The target is a zinc finger DksA/TraR C4-type domain-containing protein from Nocardioides.

Target sequence: MRVSHQLDQQSPDHSTDHFADLLAEAEQTRRNQLAGLPPDTSLVSAAHRASVTRILNSILAAQARLNAGTYGLCDDCKHEIDNRSLRARPWTTLCDPCIRR

Starting nanobody, numbered sequentially along the chain: QVQLQESGGGLVQAGGSLRLSCAASGTTFRIDEMGWYRQAPGKEREFVATIDVGRNANYADSVKGRFTISRDNAKNTVYLQMNSLKPEDTAVYYCAVVLDFSAFDISESPYWGQGTQVTVSS

Predicted starting complex, target first:
């Protein structure tokens, strides 16, 4: 239902609220995942927890960029990241061309 | 299913160098994070290095300045250049990769290689 009350939101090029919602959902998903991971210290479990934590930290950094007004710019080339990439991975800091370099 | 092929391990004298490689295949997803972990006999596993898709690297303090992680995204291959090797670096080194899923996917556990032995003699 969150999406329905936001159908009056501006286009994807001006969709700060849309990306804030995606990032909040992604944050909650990762926090829930961390809370449910087993506490054991096996190689697999520790690496899995570290991977989820890294993604969560990327999400939090993206929320900070939204609040600072710098969201959606590629860290390497400083051009805008395409909206399709941002919708798929709203915490991304690189555009497709710079990832492939 | 993701397949990881490690290579480059072996026996080397202290002060020497080795270069580990790990090639990932068998997936249509991009590889998000690639990394190396190690386990010495009788010790807990420890993190060595990771590198993300944008080539931002992180290192364990014990290897900073001696080891360099790099990746070739066209080959889905991660490398670990190990210089100035010490007997304390003796361990089985494991490659790990994380697939690049969308925001709507729950993150999966990393995929692991079978490990390659590195032995540094005095």
């Amino acid at each position: 239902m969150r999406v329905s009350h936001q159908l009056d939101q501006q286009s994807p090029d001006h969709s700060t609220d849309h990306f804030a919602d995606l990032l909040a959902e992604a944050e909650q998903t990762r926090r829930n995942q961390l809370a449910g991971l087993p506490p054991d210290t096996s190689l697999v479990s520790a690496a899995h927890r570290a991977s989820v934590t890294r993604i969560l930290n990327s999400i939090l950094a993206a929320q900070a960029r939204l609040n600072a007004g710098t969201y959606g710019l590629c860290d390497d080339c400083k051009h805008e990241i395409d909206n399709r990439s941002l919708r798929a991975r709203p915490w991304t800091t690189l555009c497709d061309p710079c990832i492939r370099r | 299913q993701v397949q990881l092929q490690e290579s480059g391990g072996g026996l080397v004298q202290a002060g020497g160098s080795l270069r580990l490689s790990c090639a990932a295949s068998g997936t249509t997803f991009r590889i998000d994070e690639m990394g190396w972990y190690r386990q010495a006999p009788g010790k807990e596993r420890e993190f060595v290095a990771t590198i993300d898709v944008g080539r931002n690297a992180n290192y364990a303090d014990s290897v900073k300045g001696r080891f360099t992680i790099s990746r070739d995204n066209a080959k889905n291959t991660v490398y670990l250049q190990m210089n100035s090797l010490k007997p304390e670096d003796t361990a089985v080194y494991y490659c790990a990769v994380v697939l690049d899923f969308s925001a709507f996917d729950i993150s999966e556990s990393p995929y692991w290689g079978q490990g390659t032995q590195v032995t540094v003699s005095s």

Every structure and change in binding here is computed, not measured.

The first design is I106L, in the binder's CDR3 loop, where isoleucine rests against target Q33. The swap is likely a setback. The model finds no convincing placement for the binder, so there are no contacts to explain why.

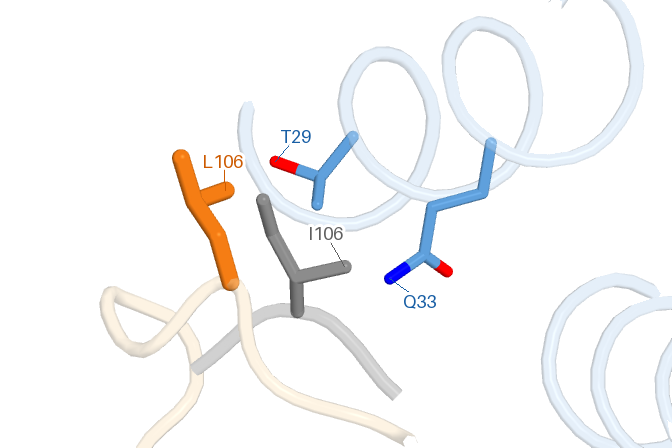
I106L near target T29 and Q33, with the old side chain gray, the new one orange and target residues blue. Dashes in these pictures mark polar contacts in a single prediction; the text counts only contacts that most of the models share.

T28I changes a CDR1 threonine that has no consistent contact with the target. With this swap, the binder is predicted to bind less strongly. Again the binding pose is uncertain, and the cause unclear.

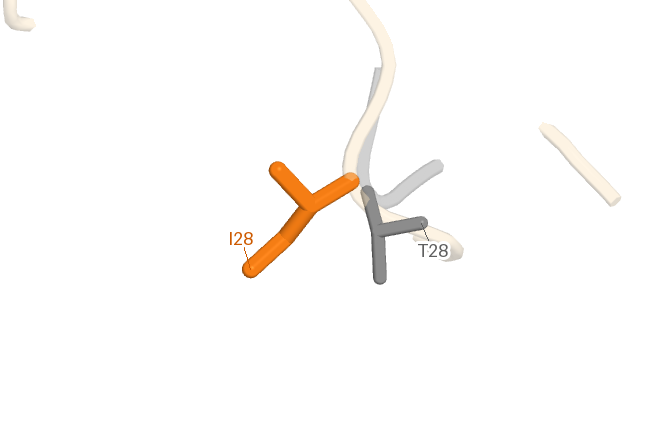
T28I, with no target residue close enough to draw.

S107M replaces a CDR3 serine that hydrogen-bonds to target R30 and, through its backbone, to Q33 and H48. It makes predicted binding stronger. Methionine gives up the first bond, keeps the other two and reaches target S51, V52 and I55. Covering that largely nonpolar helix surface is probably worth more than the lost bond. This design becomes the current lead.

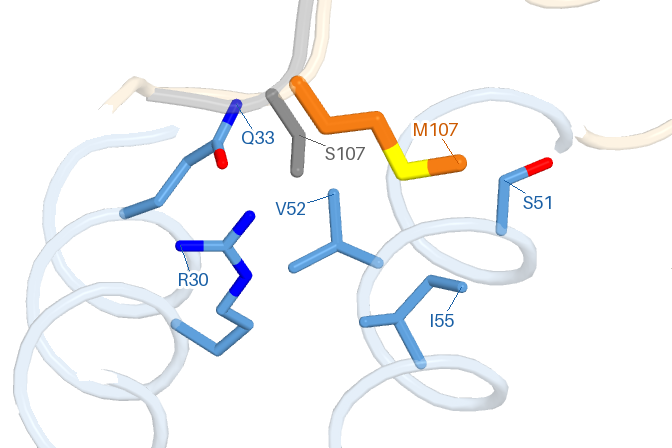
S107M with target R30, Q33, S51, V52 and I55.

P110Y swaps out a CDR3 proline lying against target H48. It is likely a step back. Tyrosine touches both A47 and H48 on the target, but the binder shifts, and its A103 and F104 lose contacts with target R30, W91 and L22. In this version of the loop, the local gain seems to cost more elsewhere.

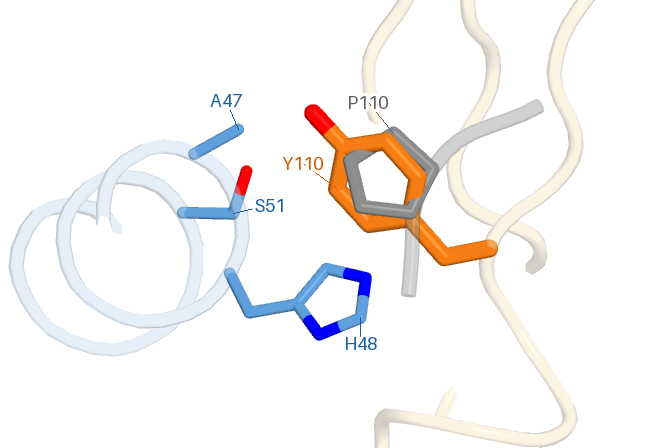
P110Y with target A47, H48 and S51.

D100M changes a CDR3 aspartate that forms a salt bridge with target R89. The edited binder is expected to bind more strongly. Methionine lies against that same arginine, which still has binder D32 as a charge partner. Arginine has a hydrocarbon stem as well as a charged tip, so a nonpolar neighbor may serve better than a second acid. D100M joins S107M in the current lead.

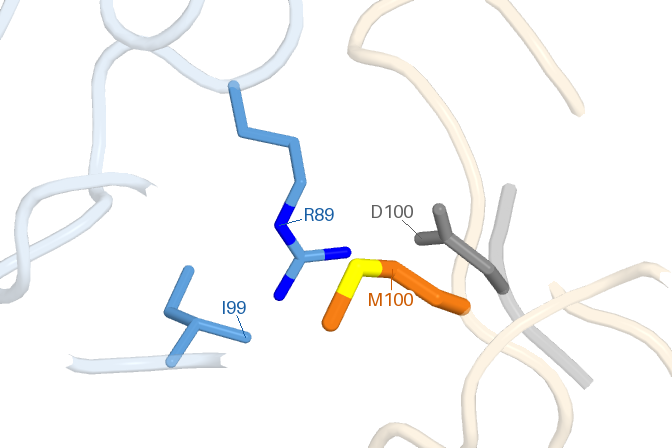
D100M with target R89 and I99.

Next comes R55S+V98T+S102T+D105L. In CDR2, R55 pairs with target D76 and bonds to the backbone of R101. In CDR3, V98 grazes target S51, S102 brushes A88, R89 and W91, and D105's backbone bonds to target R30. Together the swaps make predicted binding much weaker. Binder T98 stays marginal, T102 meets target A88 and L105 keeps the backbone bond, but S55 loses its hold entirely. Those missing polar links are a plausible cause, though no swap is tested alone.

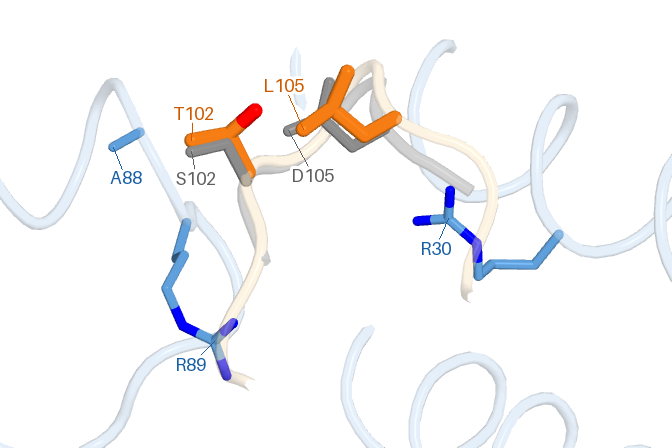
S102T and D105L with target R30, A88 and R89.

D32G+T50Y+F101W+P110G touches all three binding loops. Binder D32 pairs with target R89, T50 meets R54, and P110 meets H48, while F101 sits against I55 and W91 and bonds through its backbone to R89. The combination is likely a major setback. Tyrosine still reaches target R54, but tryptophan keeps only I55, and neither glycine holds a contact. Lost interactions and floppier loops could both contribute.

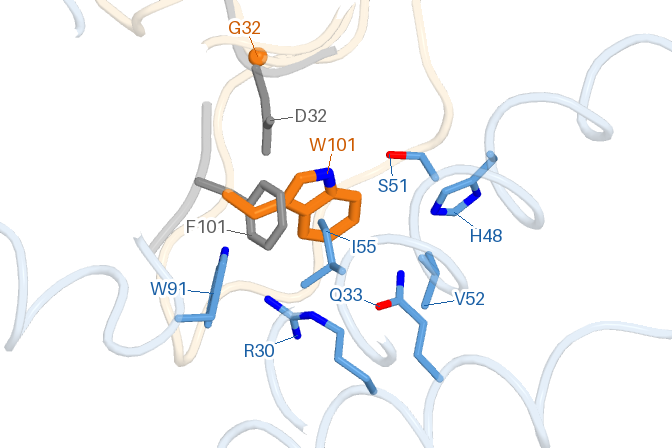
F101W and D32G with target R30, Q33, H48, S51, V52, I55 and W91.

F104P replaces a CDR3 ring that leans on target L22 and E25. With it, the binder is predicted to bind far less strongly. No reliable pose emerges. Proline removes the aromatic surface and constrains the backbone, either of which might unseat the loop.

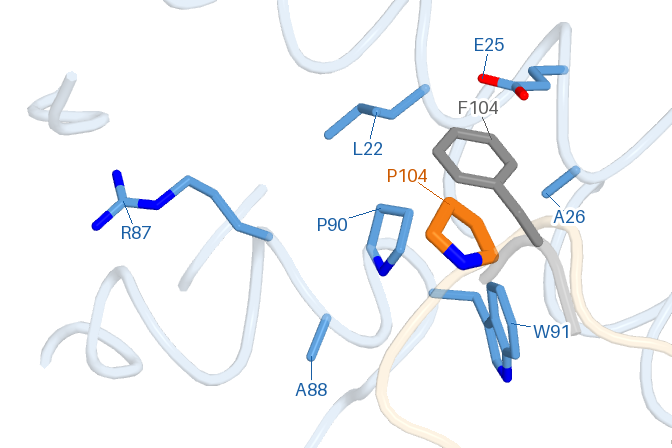
F104P with target L22, E25, A26, R87, A88, P90 and W91.

S109Y changes the CDR3 serine beside target H48. It makes computed binding much weaker. Tyrosine adds contact with target A47, yet binder F101 loses both its contact with I55 and its backbone bond to R89. The large ring may disturb how the rest of the loop sits.

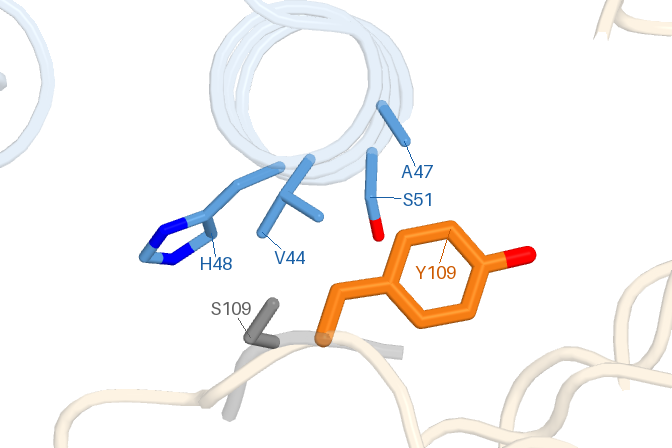
S109Y with target V44, A47, H48 and S51.

F101P revisits the CDR3 phenylalanine that touches target I55, W91 and, by its backbone, R89. It is likely a loss. Proline retains only W91, and the salt bridges from binder D32 and R55 disappear too. Its shorter reach and its inability to donate a backbone hydrogen bond may both matter.

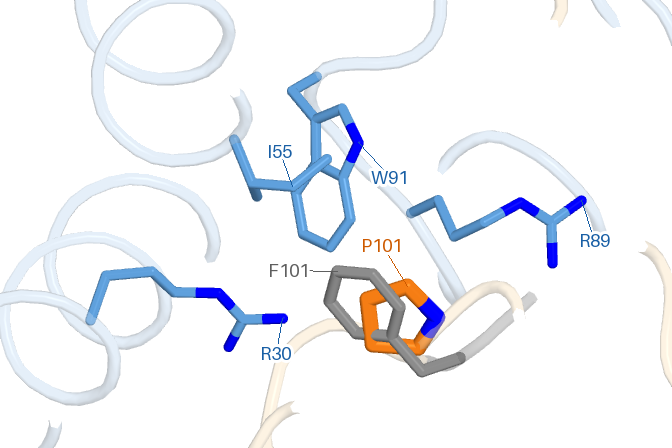
F101P with target R30, I55, R89 and W91.

R30F alters the binder's own R30, in CDR1, which pairs with target D96 but also sits near the positively charged R100. This binder is expected to bind much less strongly. Phenylalanine settles against target R89, the salt bridge is gone, and binder F101 loses its contacts. The attraction to D96 apparently outweighs any repulsion from R100.

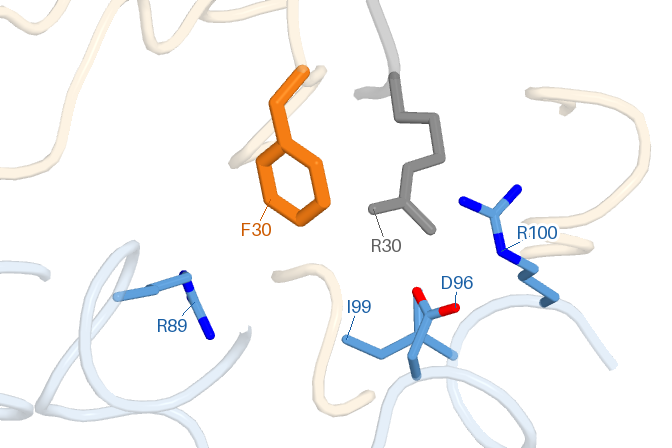
R30F with target R89, D96, I99 and R100.

In E33L+S102G+F104T+I106L, the CDR1 glutamate being replaced bonds to target S51 and pairs with R54. In CDR3, S102 skims target A88, R89 and W91, F104 covers L22 and E25, and I106 meets Q33. The set makes predicted binding far weaker. The model cannot place the binder with confidence. Removing a salt bridge and an aromatic contact together could be responsible, but the effects cannot be separated.

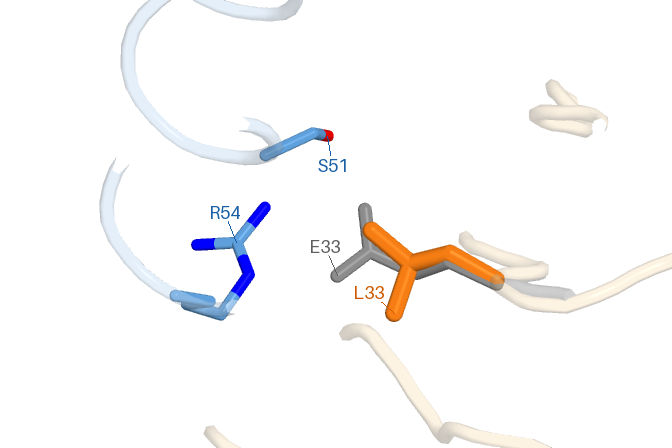
E33L with target S51 and R54, the variant overlaid on the earlier design's pose.

P110D returns to the CDR3 proline against target H48. It is likely a large step backward. Aspartate only grazes the histidine, and binder F101 comes away from target I55, R89 and W91. A short, charged side chain seems a poor substitute for a ring on this surface.

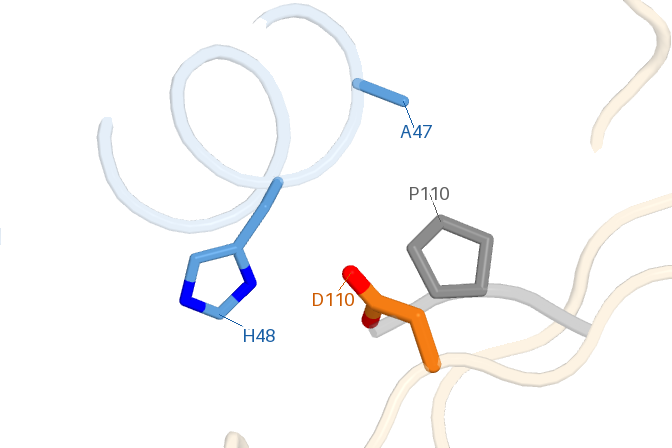
P110D with target A47 and H48.

S109G takes another look at the CDR3 serine touching target H48. The resulting binder is predicted to bind less strongly. Glycine bonds to H48 through its backbone, but despite some new contacts elsewhere, binder M100 leaves target R89 and F101 leaves I55. With both a larger and a smaller residue faring worse, serine may help maintain the loop's shape.

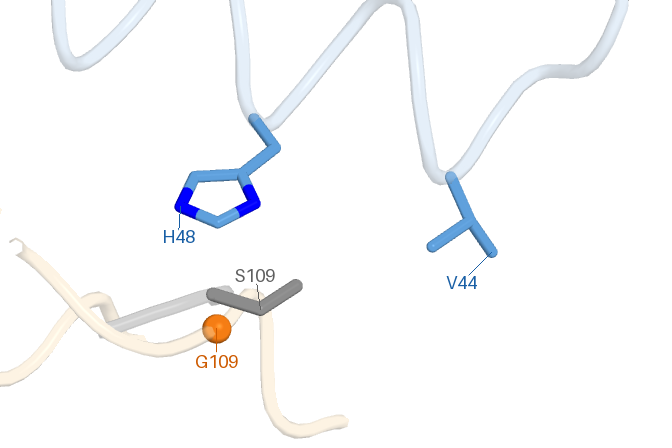
S109G with target V44 and H48.

V98F+D105T+I106L+P110Y falls entirely within CDR3. Binder V98 just reaches target S51, D105's backbone bonds to R30, I106 touches Q33, and P110 touches H48. These swaps make predicted binding stronger. F98 spreads across target H48, S51, V52 and I55, Y110 covers A47 and H48, and T105 and L106 keep their predecessors' contacts. Binder F101 lets go of target I55 and R89, so that loss is evidently tolerable here.

The broad new F98 contact is a tempting explanation, but nothing isolates it. I106L and P110Y each fared worse alone in earlier backgrounds, which suggests that a swap's value depends on its neighbors. All four enter the current lead.

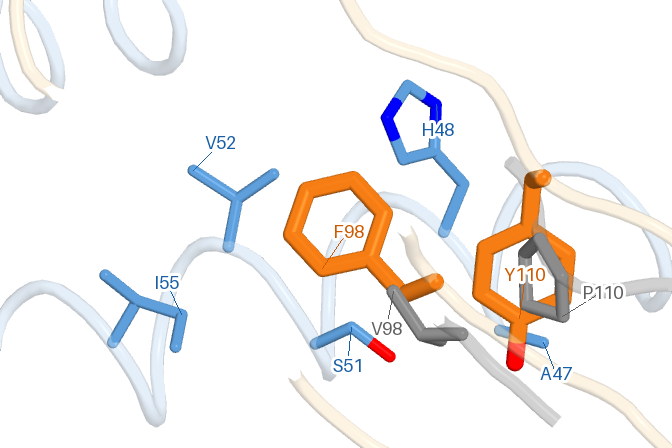
V98F and P110Y with target A47, H48, S51, V52 and I55.

T50E+F104A+L106D+E108N changes CDR2 and CDR3. Binder T50 touches target R54, and L106 touches Q33. F104 now covers target L22, E25, A26 and P90 with a backbone bond to T29, while E108 pairs with target R30 and bonds to Q33 and H48. The combination is likely a serious setback. E50 gains a salt bridge to target R54 and D106 still meets Q33, but A104 keeps only E25 and T29, and N108 only H48. The new charge pair probably cannot repay those combined losses.

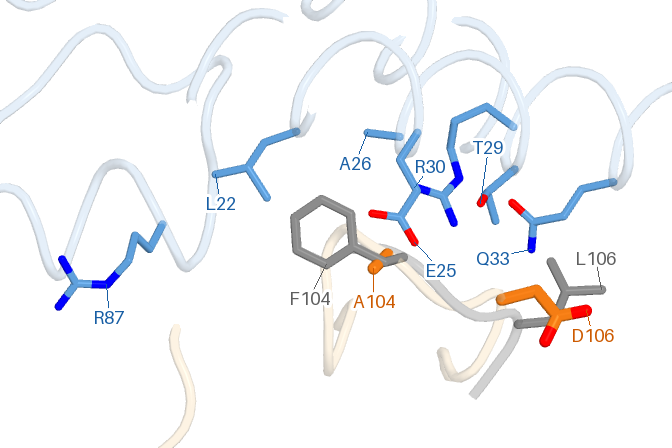
F104A and L106D with target L22, E25, A26, T29, R30, Q33 and R87.

The best design overall carries V98F+D100M+D105T+I106L+S107M+P110Y. Its modelled interface is confident, and it is predicted to bind far better than the starting nanobody.

Final sequence: QVQLQESGGGLVQAGGSLRLSCAASGTTFRIDEMGWYRQAPGKEREFVATIDVGRNANYADSVKGRFTISRDNAKNTVYLQMNSLKPEDTAVYYCAVFLMFSAFTLMESYYWGQGTQVTVSS

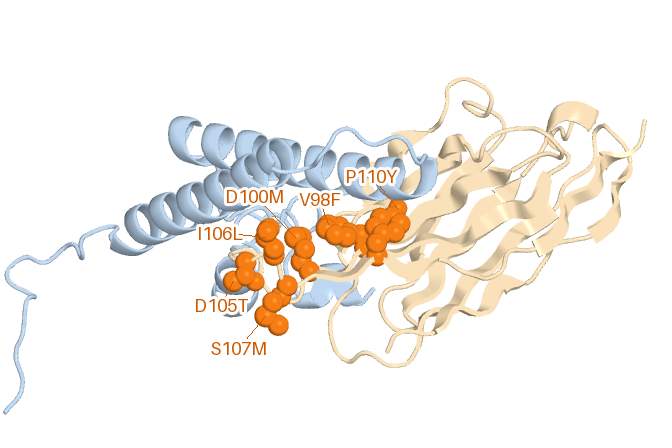
The final complex, with the target pale blue, the binder pale orange and the changed side chains as orange spheres.

For this target, the predictions favor large, nonpolar side chains along the helix face running from A47 to I55. Methionine at binder position 107 helps when it first reaches that surface, although in the final model F98 covers the patch, with Y110 and framework W112 alongside. They also favor methionine over aspartate at binder 100, near target I55, R89 and W91, and keeping the F104 ring against target L22, E25, A26 and P90.

Around these contacts, the favored designs keep complementary charges: binder R30 with target D96, D32 with R89, E33 with R54, and E108 with target R30. Binder R55 adds hydrogen bonds to the backbone at the target's C-terminal end. Of these, only binder R30 was changed alone, so the case for the others is less direct.

The predictions argue against proline at binder 101 or 104, aspartate at 110, and replacing serine 109 with glycine or tyrosine. Extra bulk is favored only where the rest of the CDR3 loop can still sit well against the target.